The target here is an RsaL-like protein from an unclassified Pseudomonas, or one domain of it, built around a helix-turn-helix, a fold best known for binding DNA. The binder is a nanobody. Every structure and every outcome below comes from a structure prediction model; nothing has been tested in an assay.

Target: MKPNKSRNSALVRELVQRRVDHNLSQKAFWARFGISQANASRIETTAMLSPSLSILLQLYAQGVIPDERLAVCDARD

Starting nanobody: QVQLQESGGGLVQPGGSLRLSCAASGSISSINRVGWYRQPPGKQREWVATIYISGNTSYADSVKGRFAISRDNAKNTVYLQMNDLKPEDTAVYYCNAMQGGRRSWGQGTQVTVSS

The two are predicted to dock like this:
Amino acid sequence: MKPNKSRNSALVRELVQRRVDHNLSQKAFWARFGISQANASRIETTAMLSPSLSILLQLYAQGVIPDERLAVCDARD
Amino acid sequence: QVQLQESGGGLVQPGGSLRLSCAASGSISSINRVGWYRQPPGKQREWVATIYISGNTSYADSVKGRFAISRDNAKNTVYLQMNDLKPEDTAVYYCNAMQGGRRSWGQGTQVTVSS
């Protein structure tokens, strides 16, 4: 049994609908998480998430991380 | 699957206020987000406001400062307080919930702002 995969599929579906509702491209939406477009496409197709990314996205989906706070974060070293 | 029913629409003069209600047939306390959308005459449905399970809210630019979304988990109801209404706010208003990656929509309630 793979409960993380079922949860991740529902999570990704919720986030895809959120980006579509706000008229954001796949590239623009996922770049805010430091995710390349190629990896964004893979995520939306497979719902394969690392544990840390899954935790981050769950918090984002719950509204704990506002979009404007995400926009000011810089993932560069 | 939650079922949603909007109420509270009507005819109001510019500058007036209305409060819309979205009653859910089941618990909304575990639902990540509930949102309000509207469809103006002859236009596509557009996002208005969202309340998240965290309690945080988000608004479309066109309604910021005039509309307030809130939630009463005990009543399984989400509200949209609409103040300083303008003719451009005329639309059918819908609530929407996401549960398990699936959307539920209400039937809609008409809001008409006209002098």

Residues are numbered straight along each chain, not by an antibody scheme.

The site is mostly helical: A10, R13, E14, Q17, R18, D21 and H22 on one stretch, A61, Q62, D67 and E68 on others, with G63, V64 and P66 in a loop. It mixes charged and polar groups with a few small greasy patches. In the starting pose, the binder's CDR1 (N32, R33) meets the target's E14. CDR2 (Y52, I53, S54, N56) covers R18 and the Q62–V64 stretch, and CDR3 (M98, G100, R103) lies over R13, E14, Q17 and D21. Framework residues Y37 and W47 reach D21 and H22.

The first mutant carries Y52N in CDR2 and R103Y in CDR3. Its computed binding goes down a lot, and the parent stays. In the parent, binder Y52 hydrogen-bonds to the target's R18 and lies against R18, Q62 and G63, while R103 pairs with D21 and hydrogen-bonds to Q17. The model finds no reliable placement for the mutant, so its new contacts can't be read. N52 is smaller and lacks an aromatic ring, which may cost contact, but the two mutations can't be separated.

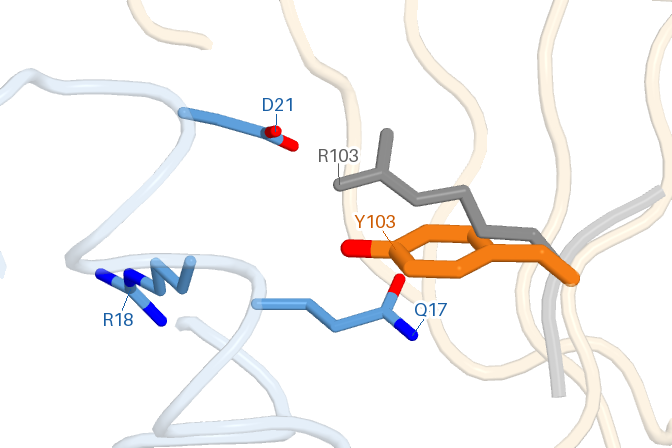
Close-up of R103Y laid onto the earlier design's pose, with the old side chain gray, the new one orange and target residues Q17, R18 and D21 blue. In every panel, a dashed line is a polar contact in that particular model; the description keeps to bonds found in a majority of the models.

Next come I53K and N56Y, both in CDR2. This mutant is predicted to bind more tightly and becomes the parent. I53 only touches the target's Q62; K53 keeps that contact and adds a backbone-to-backbone hydrogen bond with it. N56 makes one hydrogen bond, to the backbone of G63. Y56 instead rests on G63 and P66 and hydrogen-bonds to E68 and to the backbone of D67. The larger aromatic side chain probably helps by covering more surface, though K53 arrives with it. A backbone hydrogen bond from G100 to the target's R13 is lost.

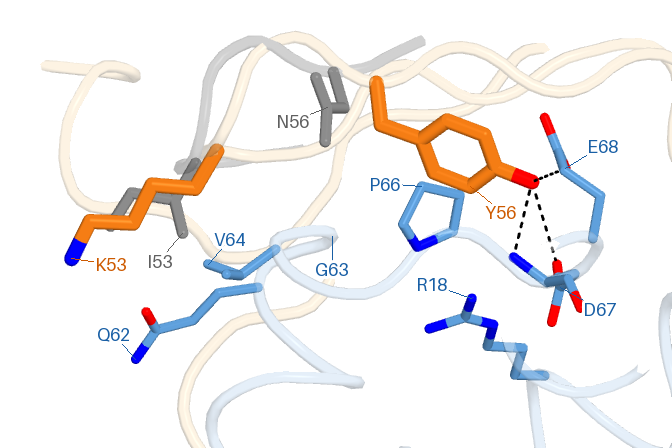
Close-up of I53K and N56Y beside target residues R18, Q62, G63, V64, P66, D67 and E68.

The mutant Y52T, Y56G has far lower predicted affinity, so it is dropped. Both positions lose an aromatic ring: Y52 from over R18, Q62 and G63, and Y56 from over G63 and P66. No dependable pose comes back. The likely reason is lost contact area, since threonine is much smaller and glycine has no side chain to offer.

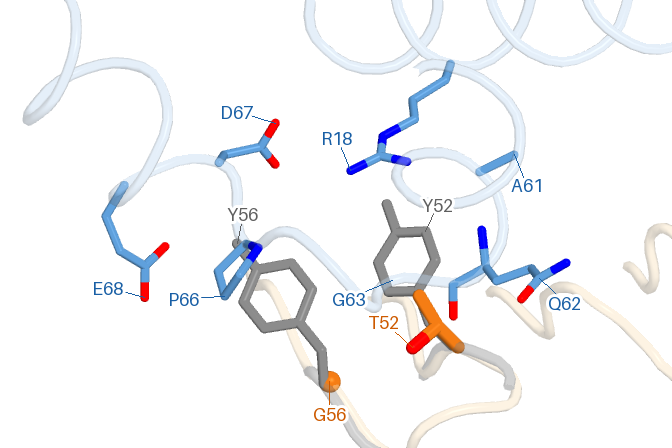
Close-up of Y52T and Y56G laid onto the earlier design's pose, near target residues R18, A61, Q62, G63, P66, D67 and E68.

With S54E and Y56M, computed binding again falls steeply, and the parent is kept. Binder S54 is a small residue in a close spot: it shares a backbone-to-backbone hydrogen bond with the target's Q62, its side chain bonds to the backbone of Q62 and G63, and it touches V64. Glutamate is bigger and charged, which may not fit there. M56 is greasy but can't replace the tyrosine's side-chain hydrogen bonds. The binder's placement becomes uncertain, so the blame can't be divided.

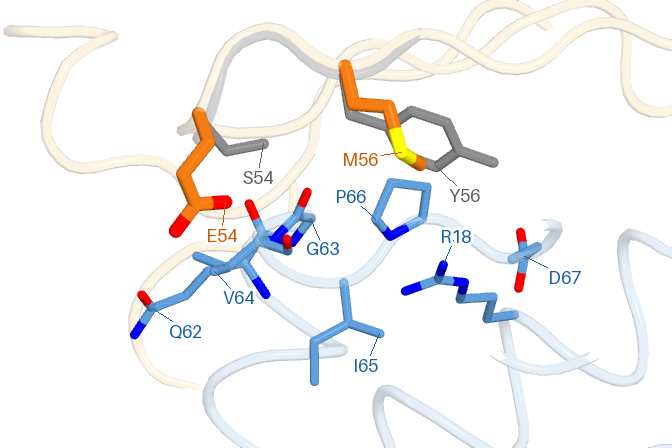
Close-up of S54E and Y56M laid onto the earlier design's pose, near target residues R18, Q62, G63, V64, I65, P66 and D67.

S54R with Y56Q is also predicted to bind much more weakly, and is not carried forward. The same two parent residues are replaced, this time by a long positive side chain and a polar, non-aromatic one. Here too the model can't settle the interface. Size at 54 is a plausible problem, since the added charge is now the opposite of glutamate's, but Y56 is missing in both mutants.

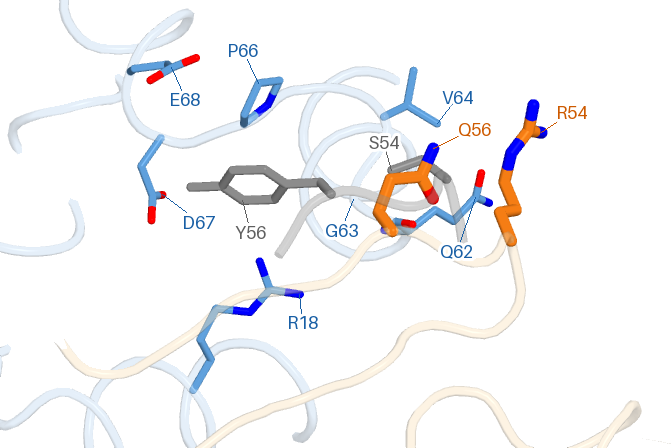
Close-up of S54R and Y56Q with target residues R18, Q62, G63, V64, P66, D67 and E68.

The mutant R33Y, K53T has much lower predicted affinity; the parent stands. In the parent, binder R33 forms a salt bridge with the target's E14, hydrogen-bonds to E14's backbone and lies along R18. Tyrosine has no positive charge to pair with E14, a likely cost. K53T also shortens the side chain beside Q62, and without a trustworthy pose its share is unknown.

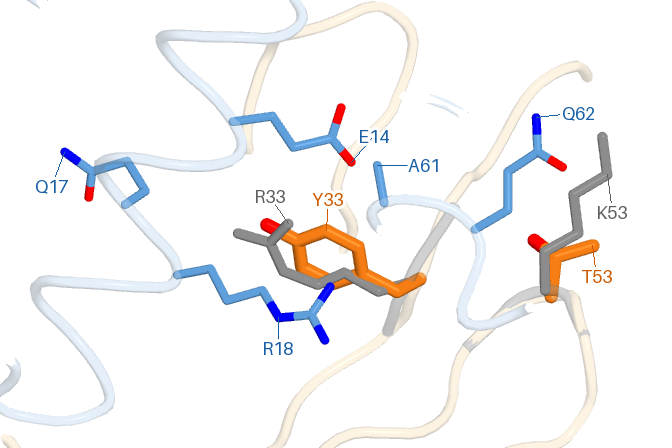
Close-up of R33Y and K53T laid onto the earlier design's pose, near target residues E14, Q17, R18, A61 and Q62.

Y56E and G100A together send computed binding sharply down, so neither is kept. This time the pose is readable. E56 still touches P66, but both hydrogen bonds are gone and its negative charge sits close to the target's E68. Repulsion between the two is the probable reason. A100 makes the same slight contact with A10 and R13 that G100 did, while N32 loses its contact with A61.

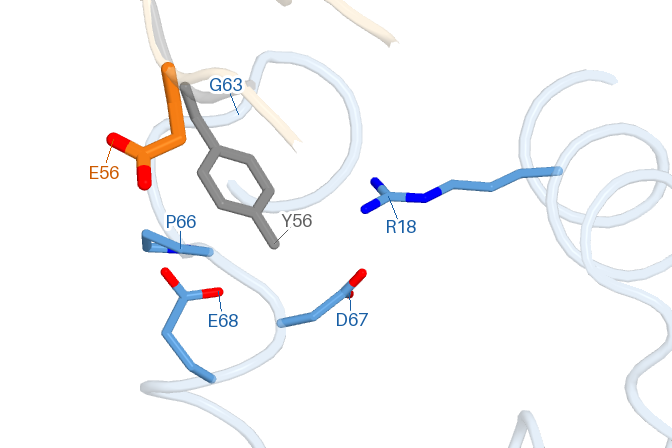
Close-up of Y56E with target residues R18, G63, P66, D67 and E68.

K53L plus M98R is predicted to bind far more weakly, and the parent remains. Binder M98 lies against the target's E14 and Q17, and K53 against Q62. Arginine's positive charge could in principle suit E14, yet the mutant yields no clear pose, so the contacts don't explain the drop or show which mutation matters more.

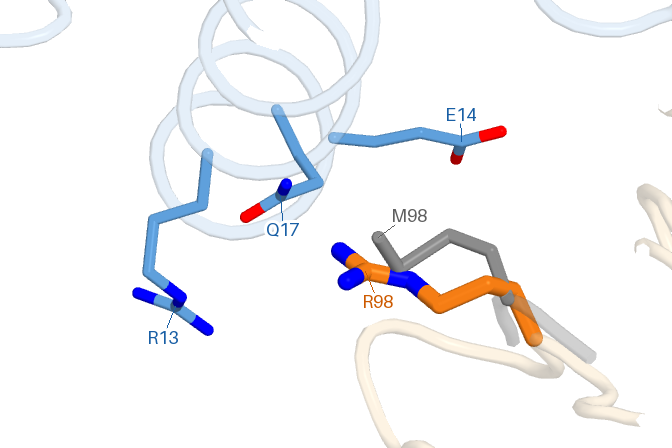
Close-up of M98R with target residues R13, E14 and Q17.

For K53R with Y56S, predicted affinity is lower, plainly but less drastically than in the mutants just above; the parent is retained. R53 keeps both of K53's contacts with the target's Q62. S56 has only a hydrogen bond to G63's backbone, having lost P66, D67 and E68. The small side chain at 56 is therefore the likelier weakness. Gains elsewhere, an R33 salt bridge with D21 and a G100 backbone hydrogen bond to R13, don't make up for it.

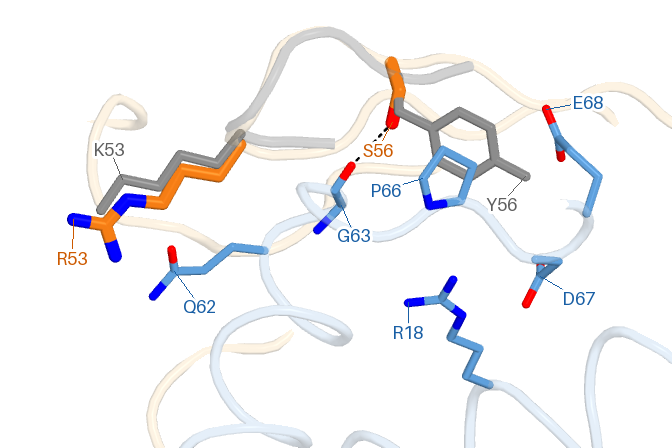
Close-up of K53R and Y56S with target residues R18, Q62, G63, P66, D67 and E68.

S58V and R103V give a mutant whose computed binding goes down heavily, so it is set aside. V58 actually gains contact with the target's H22, which S58 only grazes. V103, however, has no lasting contact, where R103 had a salt bridge with D21 and a hydrogen bond to Q17. A short greasy side chain can do neither, which probably matters here.

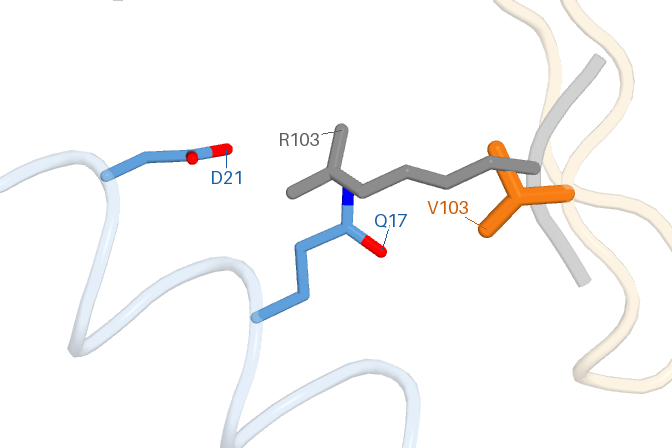
Close-up of R103V with target residues Q17 and D21.

The mutant S54W, G100P is predicted to bind much more weakly, leaving the parent in place. Tryptophan is far larger than the serine that touches G63 and V64, and may simply not fit. Proline at 100 also stiffens CDR3, and the interface is no longer predicted with any certainty, so the two effects stay tangled.

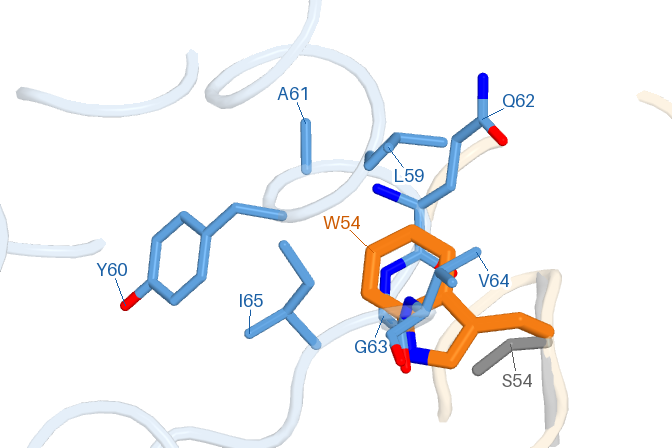
Close-up of S54W laid onto the earlier design's pose, near target residues L59, Y60, A61, Q62, G63, V64 and I65.

Y52K with Y56K brings another large fall in predicted affinity, and the parent holds. Two aromatic residues become lysines. K52 would put a positive charge near the target's R18, an unfavorable pairing. K56 would face acidic D67 and E68, yet that potential attraction doesn't rescue the mutant, whose pose is unclear.

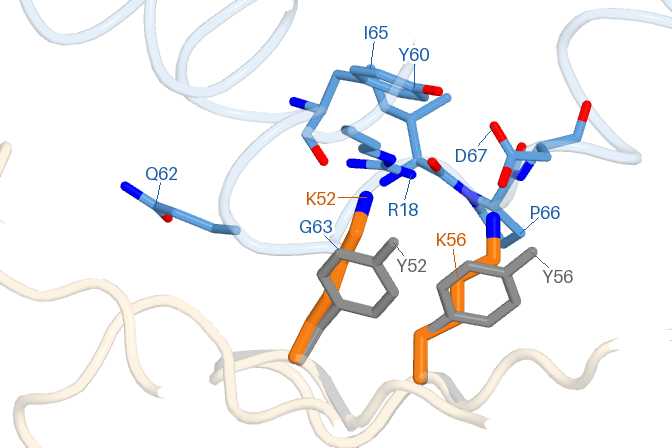
Close-up of Y52K and Y56K laid onto the earlier design's pose, near target residues R18, Y60, Q62, G63, I65, P66 and D67.

G100L and R103Y, both in CDR3, make a mutant that is predicted to bind more tightly, and it becomes the parent. The contacts don't explain why. L100 makes only the same light contact with the target's A10 and R13 as glycine did. Y103 still lies on Q17 but gives up the hydrogen bond and the salt bridge with D21, and R33 loses contact with R18. R103Y also appeared in the first mutant, beside Y52N, so its effect can't be judged apart from its partners.

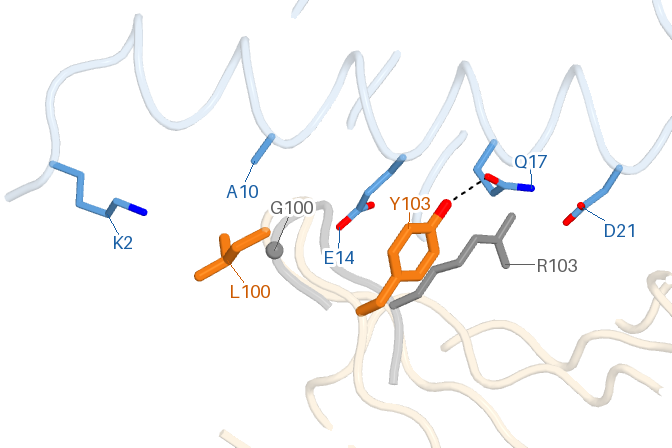
Close-up of G100L and R103Y with target residues K2, A10, E14, Q17 and D21.

V34M and M98N together cut computed binding severely; the parent is unchanged. On paper the interface looks fine: N98 still touches the target's E14, R33 regains R18 and pairs with D21, and L100 gains a backbone hydrogen bond to R13. Residue 34 doesn't touch the target in either version. The contacts leave this loss unexplained.

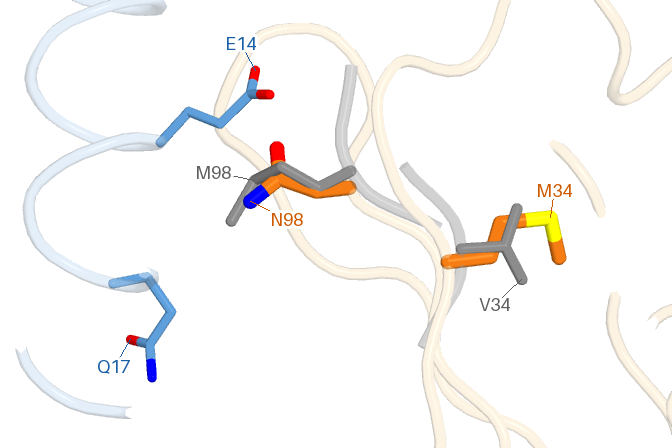
Close-up of V34M and M98N with target residues E14 and Q17.

Y56R plus Y103F has far lower predicted affinity and goes no further. Arginine, like lysine before it, offers charge to D67 and E68 but no aromatic ring to lie on G63 and P66, a likely loss. F103 keeps a ring but drops the hydroxyl. The model gives no firm pose, so neither can be blamed alone.

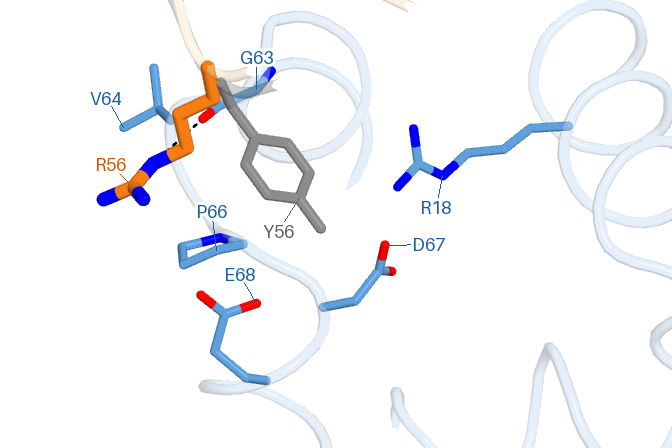
Close-up of Y56R with target residues R18, G63, V64, P66, D67 and E68.

In the mutant R33L, G101L, computed binding also drops a long way, and the parent stays. The nanobody shifts to a different pose: L33 now touches the target's Q62 and G63, and L101 touches Q58 and Q62. Gone are R33's hydrogen bond to E14's backbone and G101's backbone hydrogen bond to R13. Leucine can't form R33's polar contacts, which may help explain the shift.

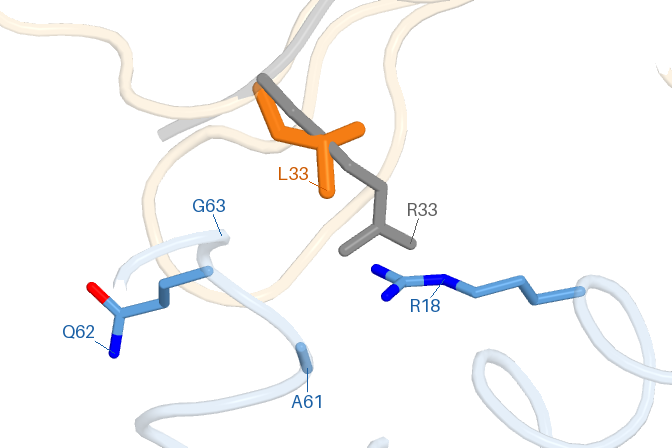
Close-up of R33L, with the old binder laid onto the new pose, near target residues R18, A61, Q62 and G63.

T57L and S58Q, at the end of CDR2, give higher predicted affinity, and this mutant replaces the parent. Q58 forms a hydrogen bond to the target's D67, where S58 only brushed H22. The longer polar side chain is a reasonable explanation. Residue 57 has no steady target contact before or after, so any contribution from L57 is unclear.

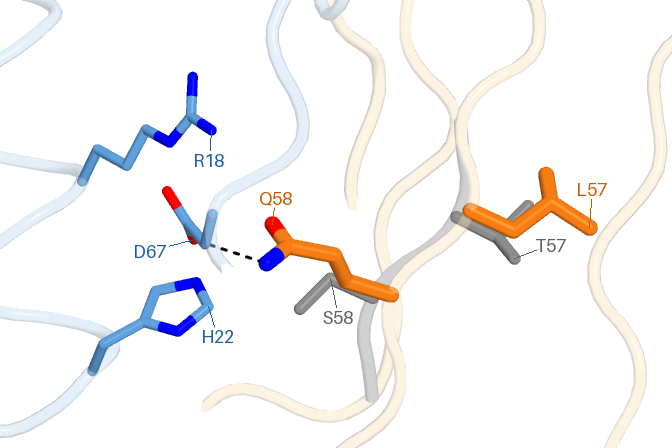
Close-up of T57L and S58Q with target residues R18, H22 and D67.

That last mutant is the best design overall, predicted to bind far more tightly than the starting nanobody. It combines I53K, N56Y, T57L, S58Q, G100L and R103Y, and its interface is predicted with confidence. In this model R33 pairs with E14, and Y103 both touches and hydrogen-bonds to Q17.

Final nanobody: QVQLQESGGGLVQPGGSLRLSCAASGSISSINRVGWYRQPPGKQREWVATIYKSGYLQYADSVKGRFAISRDNAKNTVYLQMNDLKPEDTAVYYCNAMQLGRYSWGQGTQVTVSS

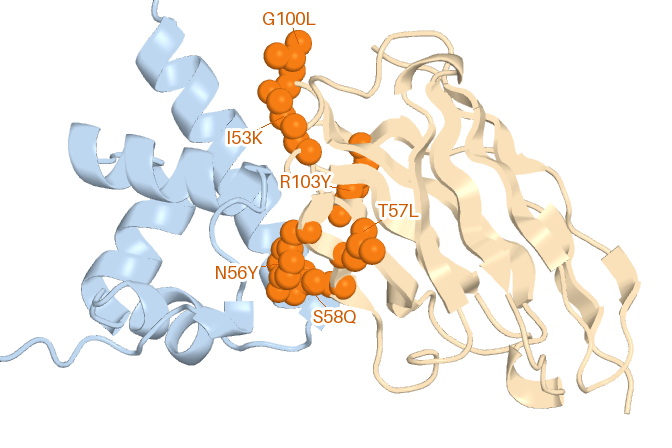
The whole final complex, with the target pale blue, the binder pale orange and the side chains that differ from the start shown as orange spheres.

So what does this target want? The predictions favor a CDR2 that fits closely over R18 and the Q62–E68 stretch. Position 56 has the most evidence: tyrosine came in with a gain, and G, M, Q, E, S, K and R all came with losses, though always beside a second mutation. A large aromatic that can also hydrogen-bond seems to suit it, and neither charge alone nor grease alone replaced it. Keep tyrosine at 52 too, since N, T and K all appeared in losing mutants. Keep 54 small and polar; E, R and W all fared badly in company. At 53, lysine is the best supported choice, and at 58 a polar side chain long enough to reach D67 looks useful.

In CDR1, an arginine at 33 suits acidic E14, and both uncharged replacements came with large predicted losses. In CDR3, methionine at 98 is the safer choice, though the reason is unclear. Tyrosine at 103 works alongside L100, but valine there lost contact with the target. Above all, avoid putting negative charge near E68, bulk at 54, or small side chains at 52 and 56.